Interviewer: What surface of the target does this binder cover?

Designer: A mostly helical patch near the C-terminal end of a pentatricopeptide repeat-containing protein from Brassicaceae. It combines aromatic and aliphatic side chains with a short loop and a pair of lysines.

Interviewer: The target sequence is: MVDKGFVPGSNCFNNLLTFVVGSSSFNQWWCFFNERQSKVVLDVYSFGIVIKGCCEAGEIEKSFDLLVELREFGFSPNVVIYTTLIDGCCKKGEIEKAKDLFFEMGKFGLVANEWTYTVLIHGLFKNGIKKQGFEMYEKMQEDGVFPNLYTVLITV

The starting design, a 68-residue minibinder, is: EHEENVEILPILVRRVDNDDDDGDAFFVYITAQNVYNRHFGDDDDDDDAAFRFRKAIQRIYKIIIKKQ

Here is the predicted structure of the unmutated complex.
């Protein structure tokens, strides 16, 4: 039996949400999402879409509010959501928050992938924290995760 | 595989050369070194792709020095 957290329309709402976030101003899609939030069944992907949208709009505080809501709904963030938040924090210069999120991932048994390491290491270098950037790069290799130039290209 | 890296690295060199700080240049430099060491050995010294890759890495280093 599908529980109350799944309705056949969830994929339809997520497709519409992706379109609205990508084609509207922040204020427009933020209003759209909040008006419909209580009327639809959200899943982790719904939160992923709007967290990414907030980060891209520079609305980091709202992205963390959404993370709190995600948890209150009984969901756990996935690697994609953590990576998105880490990148957003780095771009706002909130590097300590980005590092806290990275280690929080590990505490919950989520495995950082090449993309996760790349956004954090890039953020450390861009924020002038070069020693920790090198140290995190060594950790990446010790964990058997290898950098690639394509990911660097889309990050810088 | 390494052919894609040979195509990508010159693009990255141009981007980091135009940047105001050296953060991207450091990141591109260490990544390029790692990629080079994994894909090219001592027996590849005459390889045209390996030569172009090494030249690009040298350019990034010069950019880093210039920005300091």
């Amino acid at each position: 039996m599908v529980d109350k957290g799944f309705v056949p329309g969830s994929n339809c709402f997520n497709n519409l949400l992706t379109f609205v976030v990508g084609s509207s101003s922040f204020n427009q899609w933020w209003c759209f999402f909040n008006e419909r939030q209580s009327k639809v069944v959200l899943d982790v992907y719904s939160f992923g879409i709007v967290i990414k949208g907030c980060c891209e709009a520079g609305e980091i505080e709202k992205s963390f509010d959404l993370l709190v809501e995600l948890r209150e709904f009984g969901f756990s963030p996935n690697v994609v959501i953590y990576t998105t938040l880490i990148d957003g924090c780095c771009k706002k210069g909130e590097i300590e928050k980005a590092k806290d999120l990275f280690f929080e991932m590990g505490k919950f048994g989520l495995v950082a992938n090449e993309w996760t390491y790349t956004v954090l290491i890039h953020g450390l270098f861009k924020n002038g924290i070069k020693k920790q950037g090198f140290e995190m790069y060594e950790k990446m290799q010790e964990d058997g995760v290898f950098p690639n130039l394509y990911t660097v290209l889309i990050t810088v | 595989e390494h052919e894609e890296n040979v195509e990508i690295l010159p693009i990255l060199v141009r981007r980091v050369d135009n940047d105001d700080d050296d953060g991207d240049a450091f990141f591109v430099y260490i990544t390029a070194q790692n990629v080079y060491n994994r894909h090219f050995g001592d027996d590849d010294d005459d390889d045209d792709a390996a030569f172009r890759f090494r030249k690009a890495i040298q350019r990034i280093y010069k950019i880093i020095i210039k920005k300091q």

What kind of evidence do we have?

Designer: Both the structures and the outcomes, judged at the interface, are computed rather than measured. Each variant is compared with the baseline, the best design so far.

Interviewer: Is this binder improved by F26Q?

Designer: It appears not; predicted binding is far worse. F26, on the binder's second helix, lies against the target's F125, K130 and F134. With glutamine there, the complex can't be modelled with confidence. Those two target rings probably need a large nonpolar partner.

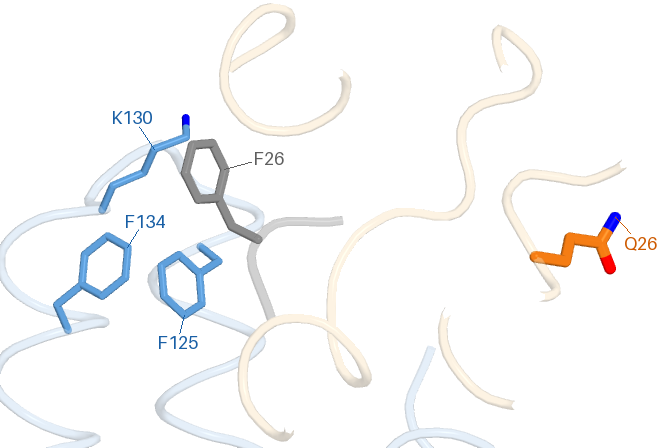
F26Q laid onto the earlier design's pose near F125, K130 and F134, with the old side chain gray, the new one orange and target residues blue. Only one of the repeated predictions is pictured each time, with dashes for its possible hydrogen bonds; the description keeps to bonds found in a majority of the models.

Interviewer: Would you call the variant with L12W, R15M and I30M better, worse or a tie?

Designer: Far worse, by prediction. On the first helix, L12 touches the target's L149, V152 and L153, and R15 hydrogen-bonds to the backbone of L153. On the second, I30 meets the target's F125, F134 and Y137. The variant has no reliable placement. Tryptophan may crowd its site, and methionine can't replace arginine's hydrogen bond, but no single change can be blamed.

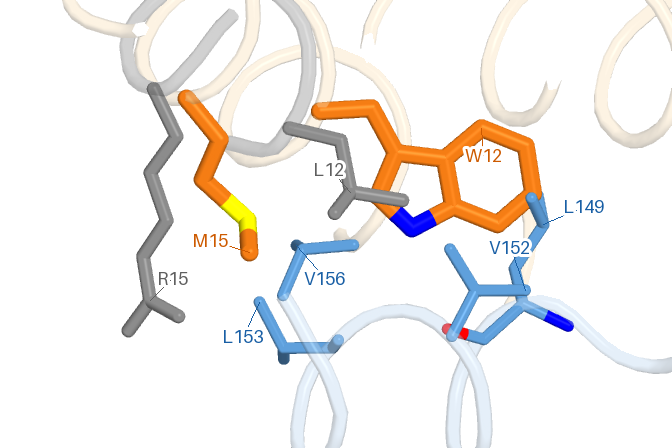
L12W and R15M laid onto the earlier design's pose, beside the target's L149, V152, L153 and V156.

Interviewer: I'm worried A32W might wreck binding. Should I be?

Designer: Yes, binding is predicted to worsen greatly. A32, on the second helix, only grazes the target's L149, and tryptophan leaves the binder without a dependable docked position. There is probably too little room for so large a ring.

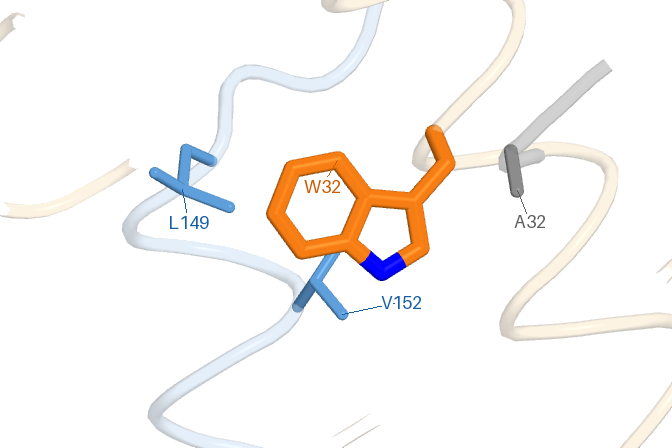
A32W with the target's L149 and V152.

Interviewer: Is the D24N variant predicted to bind more strongly?

Designer: No, it appears comparable. D24, early in the second helix, hydrogen-bonds to the target's H122, touches V156 and forms a salt bridge with K126. Asparagine keeps the first two but loses K126, as does the binder's D19. Those salt bridges seem to add little, perhaps because water competes for exposed charges. The starting design remains the baseline.

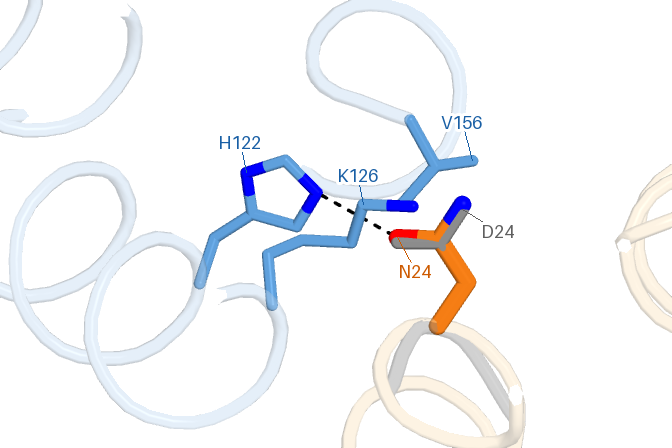
D24N with the target's H122, K126 and V156.

Interviewer: If D22T, T31M and A32G went in together, would the complex be more or less stable?

Designer: More stable, the prediction says, so this becomes the baseline. All are on the second helix. T22 gives up a salt bridge to the target's K130, and G32 still just brushes L149. Where T31 touched the target's L149 and V152, M31 reaches T118, Y137, M140, P147 and V152. A flexible nonpolar chain filling that hollow is a plausible explanation, though its effect isn't isolated.

Elsewhere, the binder's I11 picks up L153, V35 picks up P147 and N34 hydrogen-bonds to Y137, while L12 loses L149.

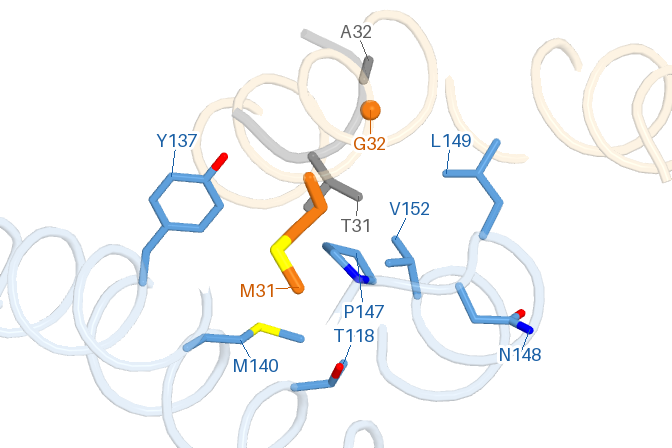
T31M and A32G among the target's T118, Y137, M140, P147, L149 and V152.

Interviewer: Does G32V improve on that?

Designer: It appears so; predicted binding improves, and V32 is carried forward. The contacts don't explain it: valine also only skims the target's L149, and the binder's M31 loses M140. Valine may stiffen the helix relative to glycine, or fill a space too small for tryptophan.

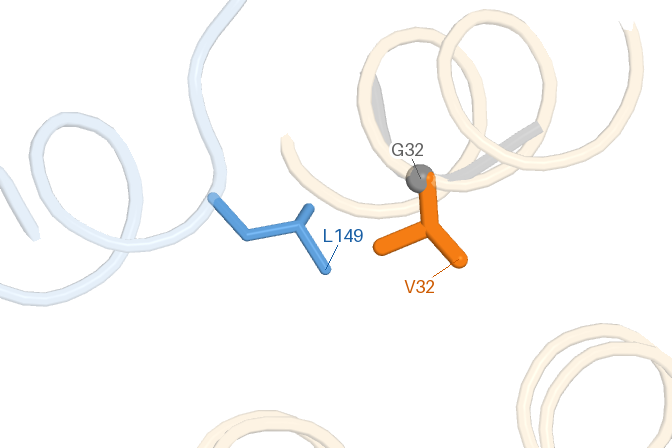
G32V beside the target's L149.

Interviewer: Better, worse or tie for I8M, D21G and R38A together?

Designer: Worse, as modelled. On the first helix, I8 touches the target's L149, Y150 and L153, and methionine keeps only the first two. G21, in a loop, loses the salt bridge to the target's K126, and A38, on the second helix, loses F146. The binder's L12 regains L149, which apparently doesn't compensate. Any of these changes could contribute.

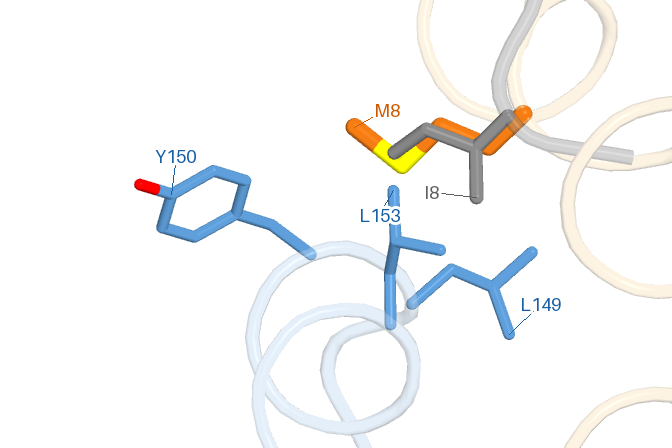
I8M with the target's L149, Y150 and L153.

Interviewer: Should I worry that N5Q might spoil binding?

Designer: No, it seems to leave predicted binding alone. N5, early in the first helix, rests on the target's L149. Glutamine keeps that contact and adds a hydrogen bond to the same residue's backbone, while the binder's L12 regains L149. The new bond may merely replace one with water. N5 stays.

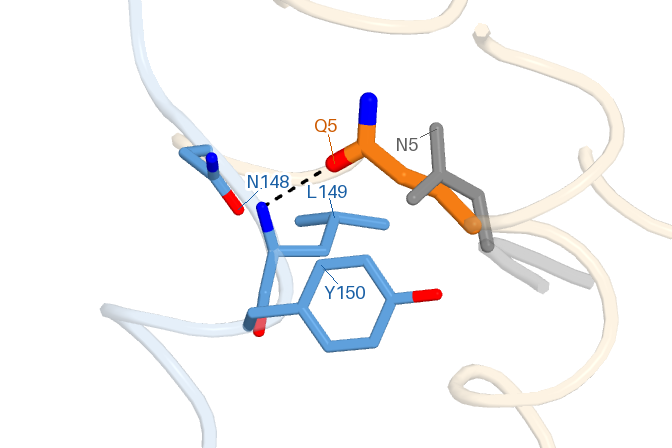
N5Q near the target's N148, L149 and Y150.

Interviewer: Is I8R predicted to bind the target more strongly?

Designer: No, it looks about the same. Arginine touches the target's L149, Y150 and L153, just as isoleucine does. Its carbon chain probably supplies the nonpolar contact while its charged tip stays in water. The baseline keeps I8.

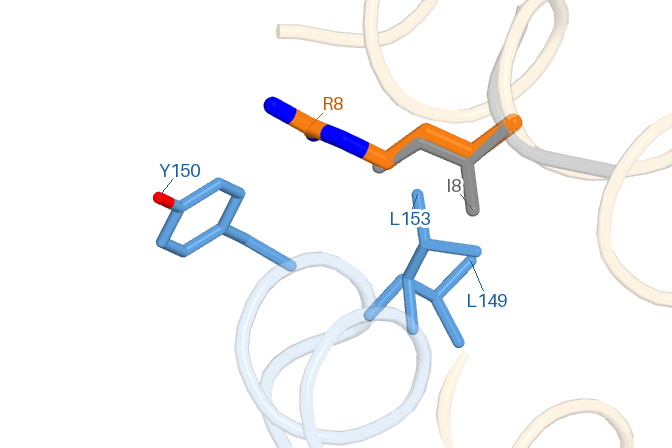
I8R with the target's L149, Y150 and L153.

Interviewer: Would D46G make the complex more or less stable?

Designer: About equally stable in the model, so it isn't kept. Position 46 lies in a binder loop, and neither residue has a lasting contact with the target. The binder's M31 regains the target's M140, to no evident benefit.

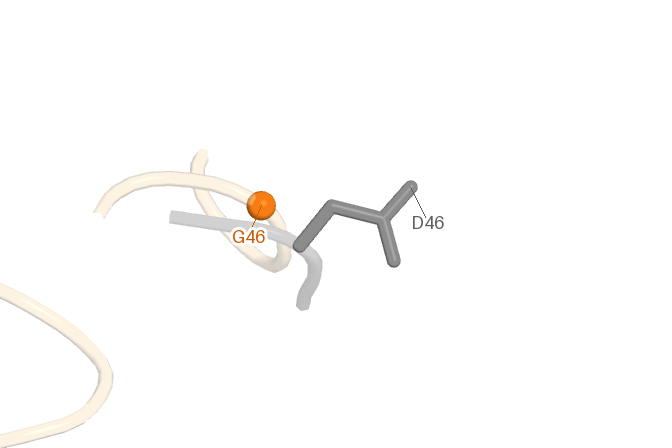
D46G, with no target residue close enough to draw.

Interviewer: Is the binder improved by L12A, D21E and N34D?

Designer: It appears not; predicted binding falls sharply. L12 sits against the target's V152 and L153, whereas alanine hardly reaches L153. E21 loses the salt bridge to K126. D34, on the second helix, keeps asparagine's hydrogen bond to Y137 and its contact with P147. The binder's I8 also loses Y150, while M31 gains M140. Lost nonpolar packing or a new charge beside the target's Y137 could be costly, but the changes can't be separated.

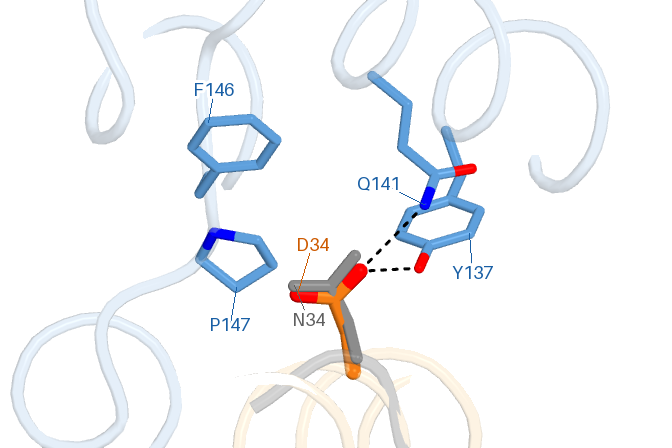
N34D with the target's Y137, Q141, F146 and P147.

Interviewer: How would you tag L9E, L12F and G23S together: better, worse or tie?

Designer: Far worse in the prediction, with no trustworthy arrangement of the complex. In the baseline, L9 on the first helix touches the target's L149, L12 touches V152 and L153, and G23 on the second helix grazes F125 and K126. A charge against leucine, a bulkier ring or a side chain where there was none might each interfere.

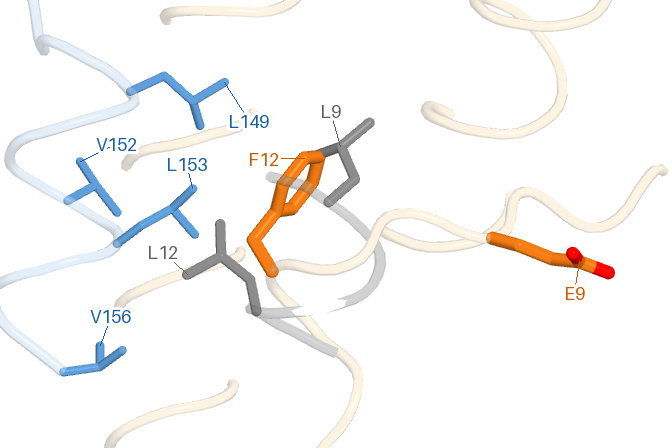
L12F and L9E near the target's L149, V152, L153 and V156.

Interviewer: I'm worried about R38A on its own. Should I be?

Designer: Yes, binding is predicted to worsen. R38 lies against F146 in the target's loop. Alanine still touches it here, but the binder's R15 loses its packing against L153, and M31 loses Y137 and P147 while gaining M140. The long arginine may help seat the helix. This change could also account for some of the decline in the earlier variant containing it.

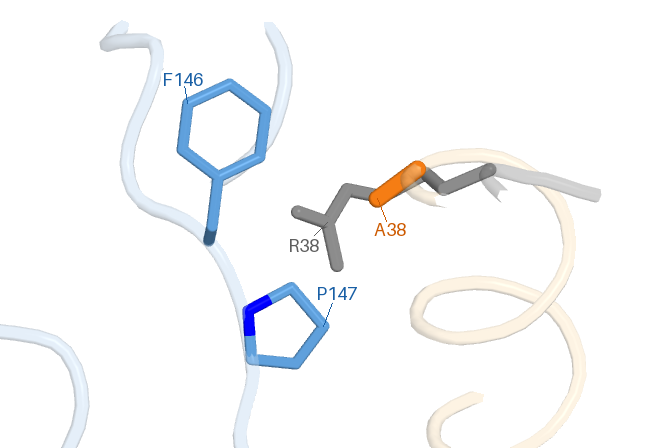
R38A with the target's F146 and P147.

Interviewer: Is F53V predicted to bind more strongly?

Designer: No, it appears to bind more weakly. F53 reaches from the third helix to the target's L149, and valine makes no consistent target contact. The ring probably helps bury that leucine, and may support the binder's own fold.

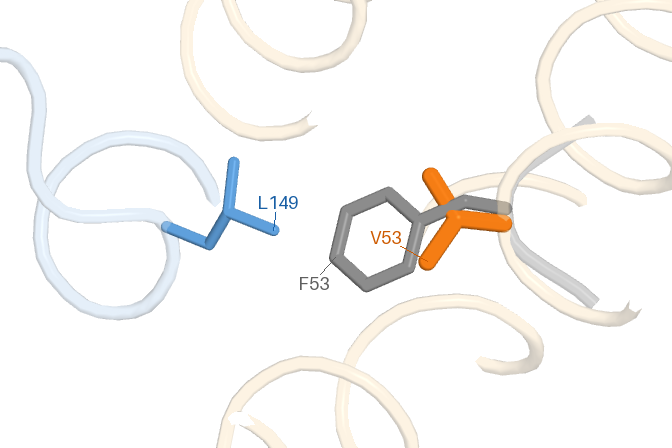
F53V near the target's L149.

Interviewer: With M31Y, would the complex be more or less stable?

Designer: Less stable, by prediction. Tyrosine keeps methionine's contacts with the target's T118, I121, Y137, P147 and V152, and adds M140 and a hydrogen bond to T118. The binder's R15, however, loses its packing against L153. Perhaps the rigid ring shifts the binder where methionine can bend to fit. Extra contacts don't guarantee a gain.

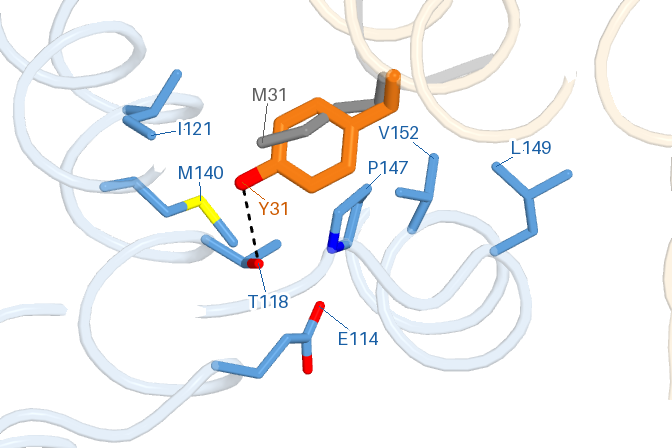
M31Y among the target's T118, I121, M140, P147 and V152.

Interviewer: Is this binder improved by D19E?

Designer: It appears not; predicted binding is essentially unchanged. Both acids form a salt bridge from the binder's loop to the target's K126, and the flexible lysine can presumably accommodate either length. D19 stays.

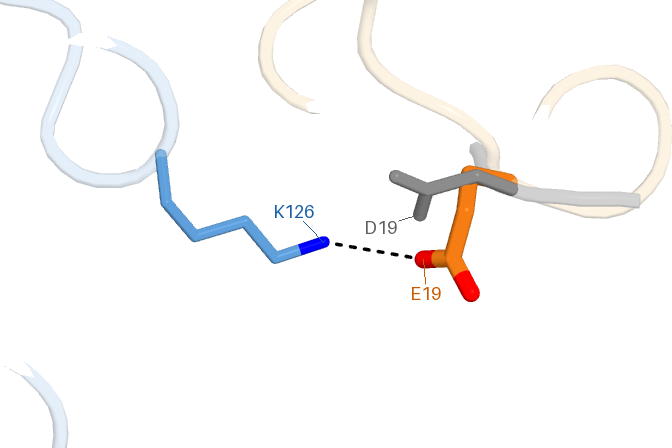
D19E with the target's K126.

Interviewer: And N34G: better, worse or tie?

Designer: Better, as predicted, and it becomes the baseline. N34 hydrogen-bonds to the target's Y137 and rests against it and P147, while glycine scarcely touches either. Meanwhile the binder's M31 gains M140 and V35 gains N148. Removing the side chain may let the helix settle closer, or avoid burying a polar group, outweighing the lost hydrogen bond.

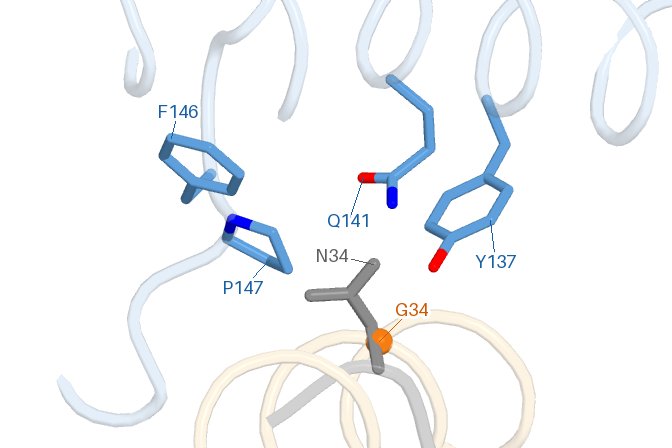
N34G with the target's Y137, Q141, F146 and P147.

Interviewer: Which design is best overall?

Designer: That one, carrying D22T, T31M, A32V and N34G relative to the start. It is predicted to bind far better than the starting design, with a confidently modelled interface.

Its sequence is: EHEENVEILPILVRRVDNDDDTGDAFFVYIMVQGVYNRHFGDDDDDDDAAFRFRKAIQRIYKIIIKKQ

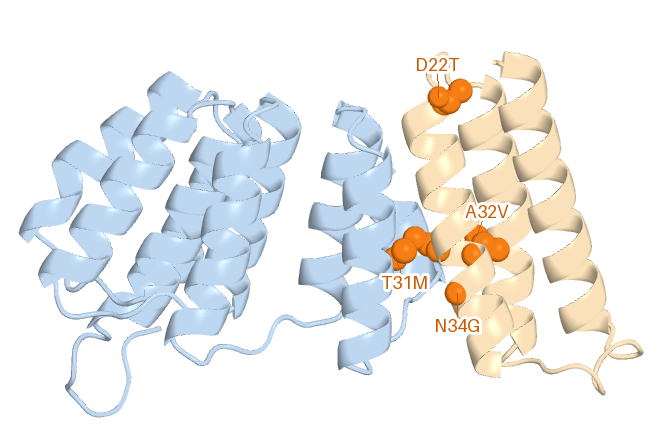
The whole final complex, with the target pale blue, the binder pale orange and side chains that differ from the start as orange spheres.

Interviewer: So what does this target want from a binder?

Designer: The predictions favor a well-fitted nonpolar face on the second helix. That means an aromatic at 26 against the target's F125 and F134, and methionine rather than tyrosine at 31, among T118, I121, Y137 and P147. F27 and I30 complete that face, though neither is changed alone. Valine is favored at 32, glycine at 34, and arginine at 38 over the target's F146.

Around the target's L149, V152 and L153, they favor keeping F53 and probably L9 and L12. Every variant replacing L12 fares far worse, but each carries other changes. Positions 5 and 8 tolerate glutamine and arginine, respectively. The acids facing the target's K126 look adjustable at 19 and 24, while the role of D21 is unresolved.

The things to avoid are a polar residue like glutamine at 26, a bulky ring at 32, and short replacements at 38 or 53. On this surface, fit appears to count for more than added hydrogen bonds.